Reshaping a nanobody against archaeal ribosomal protein L38e

The target is the archaeal 50S ribosomal protein L38e: MEVEIKEVNIMPEEITDVEKFLEIAKTRASECRIKKSGEHVKIKLRTPSKLYTLKTDSAHAEEILKQIEIEHIEM

The starting nanobody, numbered sequentially along its chain: EVQLLESGGGLVQAGDSLRLSCAASGRGAGNLNMGWFRQAPGKEREFVAAITRLFDSTYYADSVKGRFTISRDNAKNTVYLQMNSLKPEDTAIYYCAAVRRFLYSRLGRRDYYDYWGQGTQVTVSS

Predicted complex (target, then binder):
Amino acid sequence: MEVEIKEVNIMPEEITDVEKFLEIAKTRASECRIKKSGEHVKIKLRTPSKLYTLKTDSAHAEEILKQIEIEHIEM
Amino acid sequence: EVQLLESGGGLVQAGDSLRLSCAASGRGAGNLNMGWFRQAPGKEREFVAAITRLFDSTYYADSVKGRFTISRDNAKNTVYLQMNSLKPEDTAIYYCAAVRRFLYSRLGRRDYYDYWGQGTQVTVSS
């Protein structure tokens, strides 16, 4: 049973530089997804070529998300 | 379908407190960003407060900041608005509003919200 979800098969790139991550969100990203597990938060930006992931905690995640103008989808 | 039911409105004197409740029911009621708006006679419906689903972070209109507190009981899918130090200018119909999507810059916009309660009247006499 193959699932049509393709995100796990894309070459993801982890980014630690918040300013670079926000630039991608502003200029290239079409989708923003969030997975929160306790205090650990992954924010994922989908672009035509790559899936970028920033890993952080709840407080920093919210600060970052306030600056992103793409609707946030909870995973 | 999500339904919102407000309660707790009434007539009070200036300086009094009131607590409004908004119970959400229906499919997906636990996955909502929720807020309060109010409409005074002859005015447009305006933002009062919001609480986000994912982080439980709270946002307030300047006119109520420090006096009103929004909170959530996730077990009951219920949002509360604690209104302290009430003033006559707080007199309005208070509406509960909800939306599944999440965008911080739009939490204060009434057109961003998909679900609305019927409203509860708050009247503050001098």

All structures and outcomes here are computed predictions, and none has been tested at the bench.

The first step, F55I in the binder's CDR2, brings a large predicted loss. Phe55 lies across the target's Lys36 and a helical patch made of Ser58, Ala61, Glu62 and Leu65. With isoleucine there, the model cannot place the binder reliably. Both side chains are hydrophobic, so greasiness alone seems insufficient at this site.

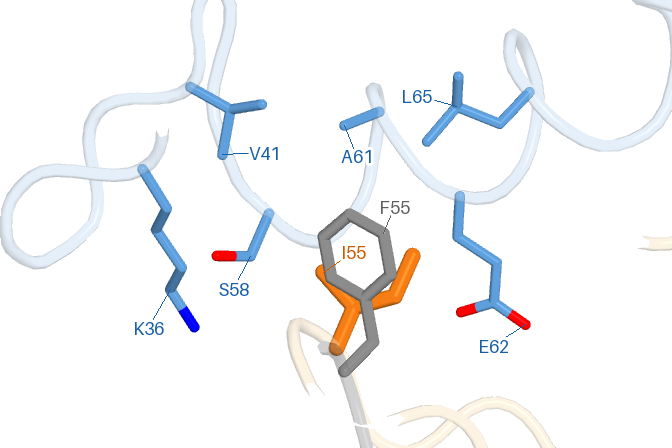
F55I near the target's Lys36, Ser58, Ala61, Glu62 and Leu65, with the old side chain gray, the new one orange and target residues blue. Here and below, any dashes link polar atoms that lie close in one sampled model; the description keeps to bonds found in a majority of the models.

Next comes Y104G in CDR3, and the predicted loss is large. The binder's Tyr104 hydrogen-bonds to the target's Glu62 and rests against Glu62, Leu65, Lys66 and His72, spanning a helix and a strand. The glycine variant has no dependable binding mode, plausibly because nothing is left to cover that surface.

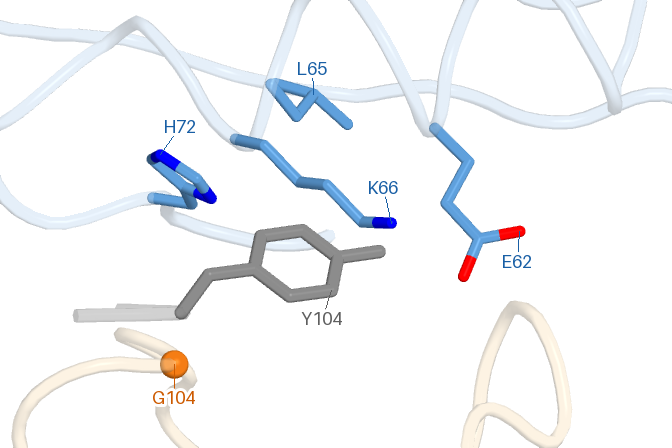
Y104G beside the target's Glu62, Leu65, Lys66 and His72.

The replacement F55P earns a predicted gain and becomes the baseline. Proline gives up phenylalanine's contact with the target's Lys36 but keeps all four on the helix. Elsewhere, the binder's Leu54 picks up Lys35 and its Leu103 picks up Ile70 and Glu71, while Tyr104 loses its hydrogen bond to Glu62. The compact ring may stiffen CDR2 and let neighboring residues settle closer.

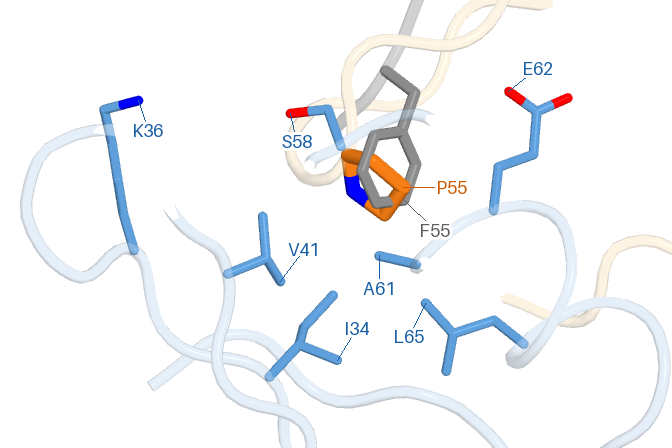
F55P among the target's Lys36, Ser58, Ala61, Glu62 and Leu65.

In CDR3, F102L produces a large predicted loss. The binder's Phe102 touches the target's Ile34 and His72, and forms a backbone-to-backbone hydrogen bond with His72. With leucine, the complex is too uncertain to interpret. The flat aromatic ring may be needed to cover both target residues.

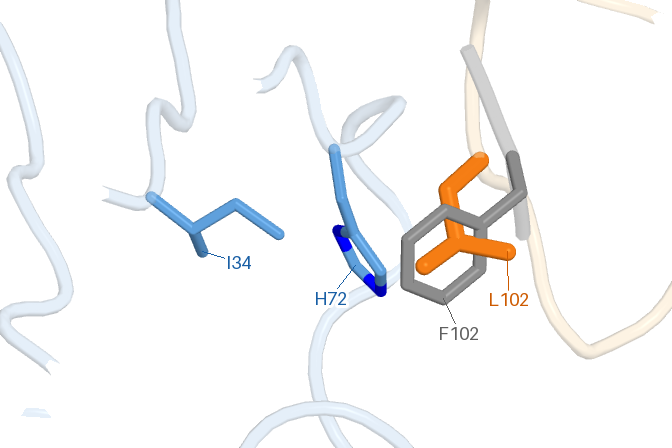
F102L overlaid on the baseline pose, with the target's Ile34 and His72.

With L54I in CDR2, the design makes a predicted gain, and the replacement joins Pro55 in the baseline. Leucine contacts the target's Ile34, Lys35, Lys36 and Glu74; isoleucine keeps three of these and trades Lys35 for Val41. Branching nearer the backbone probably fits this strand surface better and brings in a second hydrophobic partner.

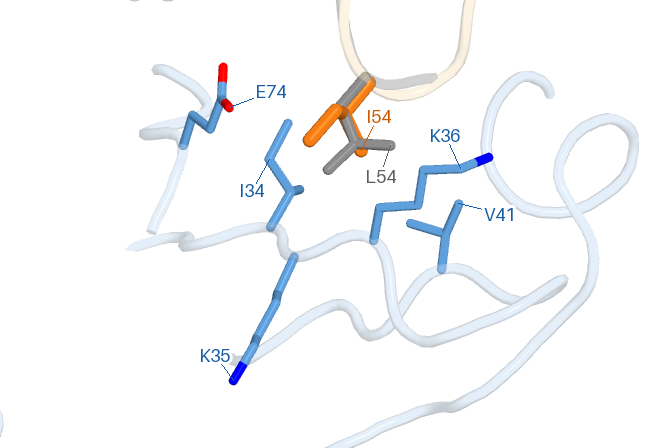
L54I against the target's Ile34, Lys35, Lys36, Val41 and Glu74.

F102L is tried on this new baseline, again at a large predicted loss. This time the contacts can be read. Leucine keeps its packing and backbone pairing with the target's His72, and even adds a hydrogen bond there, but it no longer reaches Ile34. The binder's Tyr112 also loses a hydrogen bond to Glu71. Holding His72 alone is apparently not enough.

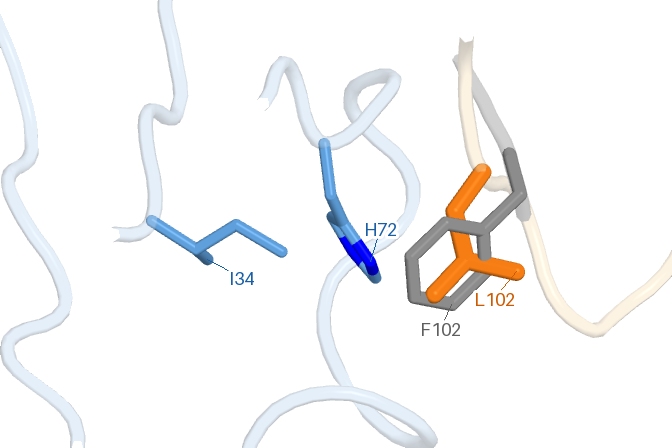
F102L with the target's Ile34 and His72.

At the same position, F102Y also gives a large predicted loss. Phenylalanine's contacts with the target's Ile34 and His72 give way to an unresolved binding mode. Tyrosine adds only a hydroxyl, which may be too bulky or too polar near Ile34. Taken with leucine, this suggests the site prefers a plain nonpolar ring.

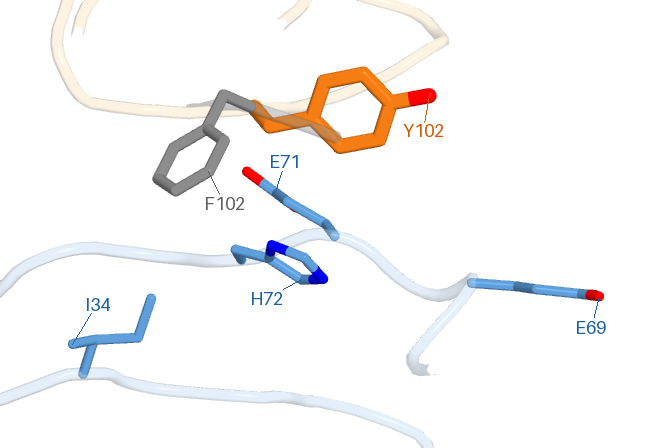
F102Y near the target's Ile34, Glu69, Glu71 and His72.

Back in CDR2, the predicted loss from P55N is large. Asparagine still touches the target's Ser58 and Glu62, adding Ala59 and a backbone hydrogen bond to Glu62, but it leaves Ala61 and Leu65. The binder shifts: its Thr52 and Arg53 form new hydrogen bonds, while its Tyr59, Phe102 and Leu103 lose their contacts with Lys66, Ile34 and Ile70, respectively. The new polar contacts seem a poor exchange for the hydrophobic ones.

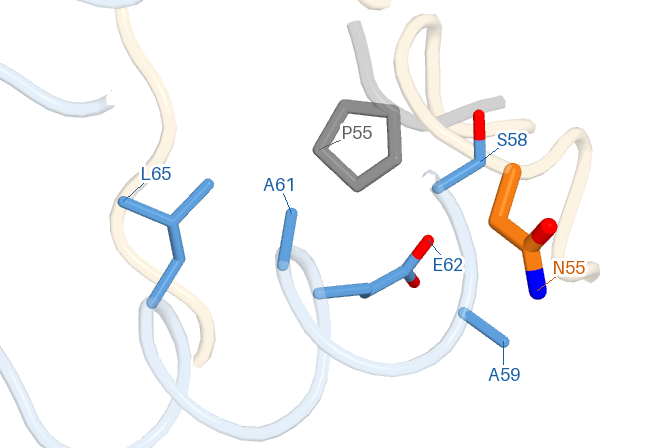
P55N beside the target's Ser58, Ala59, Ala61, Glu62 and Leu65.

R101V in CDR3 leads to a large predicted loss. In the baseline, the binder's Arg101 lies along the target's Glu71 and Ile73, and in the starting design it also forms a salt bridge with Glu71. Valine yields no trustworthy complex. It is short and uncharged, so it probably offers this acidic strand neither the reach nor the charge that suits it.

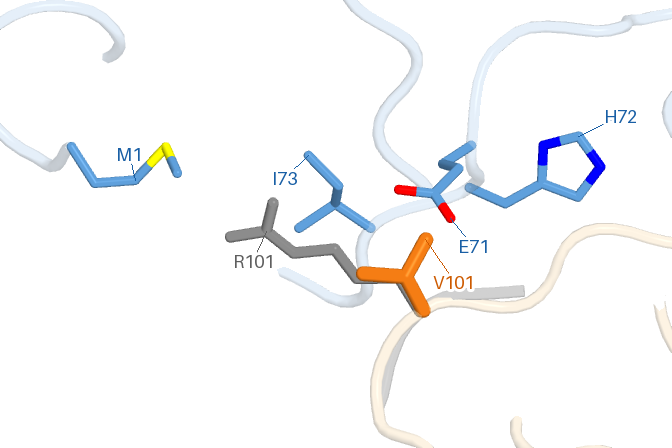
R101V overlaid on the baseline pose, with the target's Glu71, His72 and Ile73.

For Y104K, the result is a large predicted loss. Tyrosine covers the target's Glu62, Leu65, Lys66 and His72, whereas lysine makes no lasting contact. The binder moves, with its Ile54 leaving Val41 and its Pro55 sliding from Ser58 and Glu62 toward Lys66. A positive charge might look attractive beside Glu62, but lysine and glycine together suggest that the broad ring is what matters.

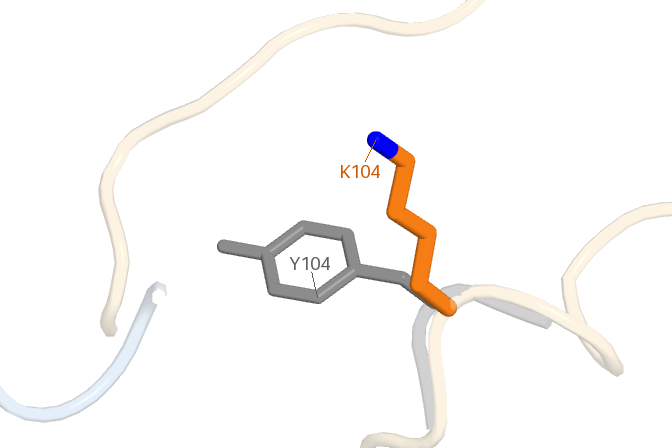
Y104K, with the earlier binder overlaid on the new pose and no target residue near enough to draw.

Swapping isomers in CDR3 with L103I leaves the prediction essentially unchanged, and the baseline keeps leucine. Both side chains sit against the target's Glu69, Ile70 and Glu71. This stretch appears less particular about branching than the surface under the binder's position 54.

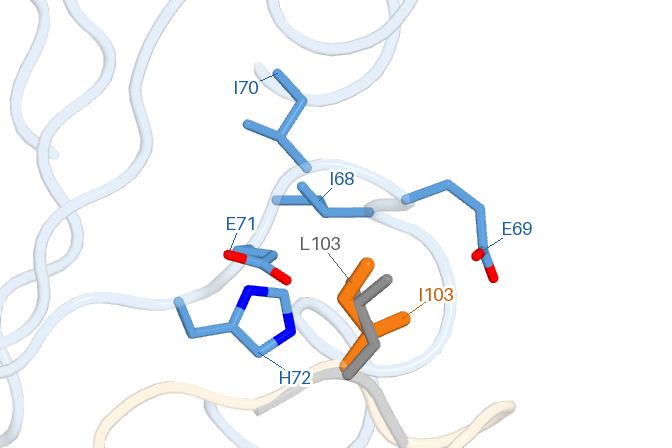
L103I along the target's Glu69, Ile70 and Glu71.

P55L comes out as a large predicted loss. Where proline fits against the target's Ser58, Ala61, Glu62 and Leu65, leucine leaves the binder without a credible placement. It echoes isoleucine. Since the larger phenylalanine is tolerated, shape is a likelier explanation than size.

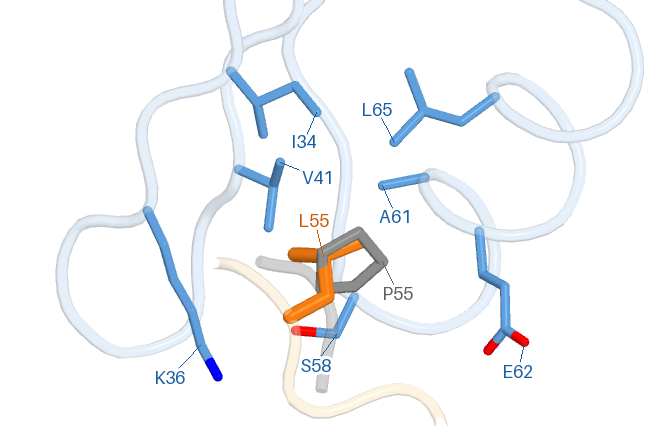
P55L near the target's Ser58, Ala61, Glu62 and Leu65.

A large predicted loss follows P55A as well. Like asparagine, alanine keeps the target's Ser58 and Glu62, gains a backbone hydrogen bond to Glu62, and drops Ala61 and Leu65. The binder's Thr52 and Arg53 again find new hydrogen bonds, but Arg53 loses its salt bridge with Glu74, Ile54 loses Val41, and Tyr59 loses its bond to Glu62. Smallness alone does not appear to explain proline's advantage.

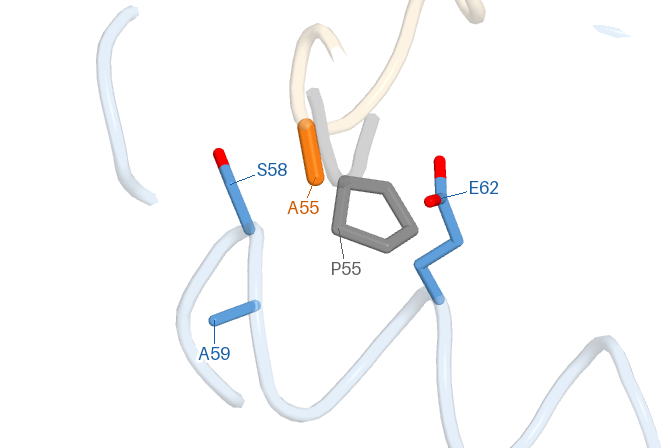
P55A with the target's Ser58, Ala59 and Glu62, the earlier binder overlaid on the new pose.

The CDR3 replacement S105G incurs a large predicted loss. The binder's Ser105 hydrogen-bonds to the target's Glu69, and the glycine variant cannot be positioned with confidence. Losing the hydroxyl may be responsible, or glycine may loosen the loop; this step cannot separate the two.

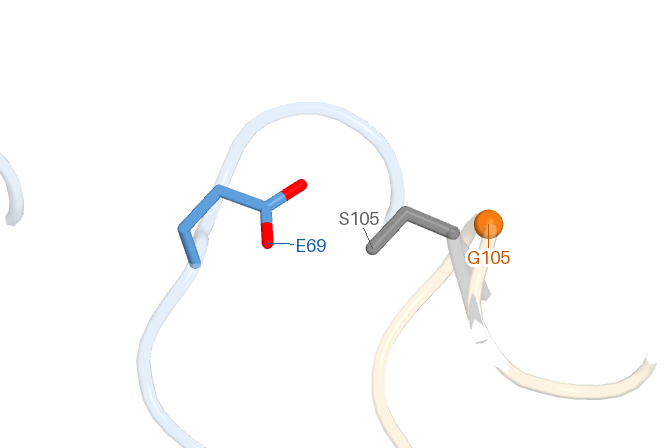
S105G overlaid on the baseline pose, with the target's Glu69.

In CDR2, Y59V delivers a predicted gain and is carried into the baseline. The binder's Tyr59 hydrogen-bonds to the target's Glu62 and touches Lys66, while valine has no persistent contact at all. Tyr104 also lets go of His72. The contacts do not explain the gain, though they show that this tyrosine's hydrogen bond is dispensable.

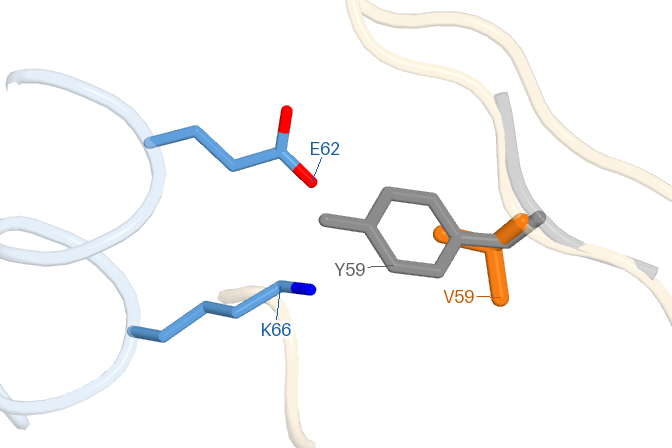
Y59V near the target's Glu62 and Lys66.

With Val59 in place, F102L registers a predicted loss, milder than before. Leucine again preserves the packing and backbone bond at the target's His72 but misses Ile34. Other binder contacts go too: Ser57 with Glu62, Leu103 with Ile70, and Tyr112 with Glu71. The phenyl ring may help seat the wider interface.

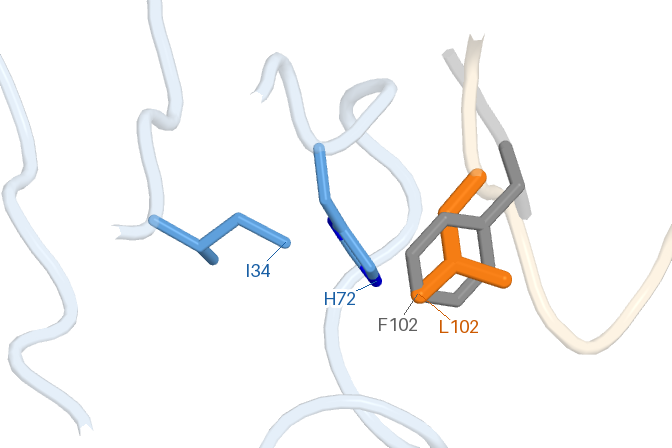
F102L in the Val59 design, with the target's Ile34 and His72.

Changing CDR2 with S57M causes a large predicted loss. The binder's Ser57 hydrogen-bonds to the target's Glu62; methionine instead leans on Glu62 and Lys66, and Tyr104 loses its contacts with Glu62 and Leu65. The longer side chain seems to sacrifice a polar bond while crowding the tyrosine away from the helix.

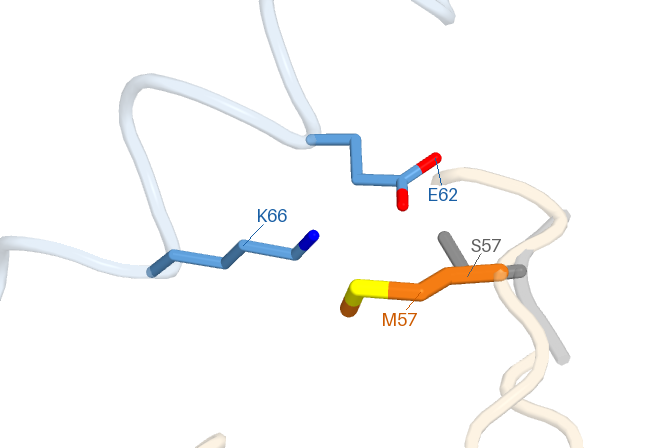
S57M beside the target's Glu62 and Lys66.

The best design carries L54I, F55P and Y59V, a large predicted gain over the start with a confidently modelled interface: EVQLLESGGGLVQAGDSLRLSCAASGRGAGNLNMGWFRQAPGKEREFVAAITRIPDSTVYADSVKGRFTISRDNAKNTVYLQMNSLKPEDTAIYYCAAVRRFLYSRLGRRDYYDYWGQGTQVTVSS

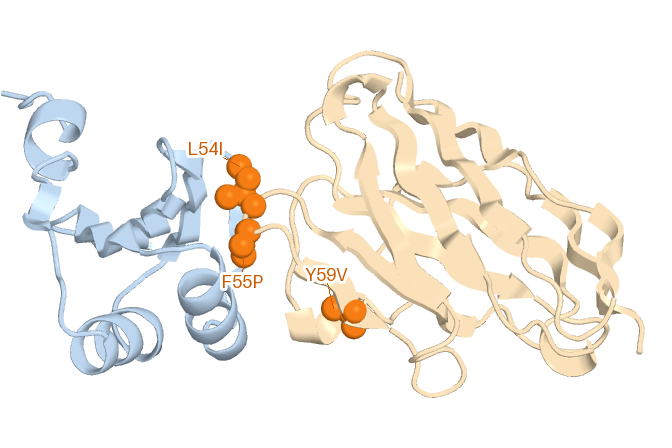
The whole final complex, with the target pale blue, the binder pale orange and side chains that differ from the start as orange spheres.

The predictions favor a binder that grips both the target's helix and its neighboring strands. In CDR2, that means isoleucine at 54 against Ile34 and Val41, proline at 55 reaching Ala61 and Leu65, and a small hydrogen-bonding residue at 57 for Glu62. Position 59 does better with valine than tyrosine, despite making no steady contact.

In CDR3, they favor phenylalanine at 102, covering the target's Ile34 while pairing backbones with His72, and tyrosine at 104 across Glu62, Leu65 and Lys66. Position 103 accepts leucine or isoleucine. The target's glutamates are met by charged or polar partners: Arg101 and Tyr112 at Glu71, Ser105 at Glu69 and Arg53 at Glu74, although Tyr112 and Arg53 are never varied.

The modelled losses argue against isoleucine, leucine, alanine or asparagine at binder position 55, methionine at 57, valine at 101, leucine or tyrosine at 102, glycine or lysine at 104, and glycine at 105. On this surface, the predictions reward a close fit to the hydrophobic residues, and extra hydrogen bonds do not make up for losing it.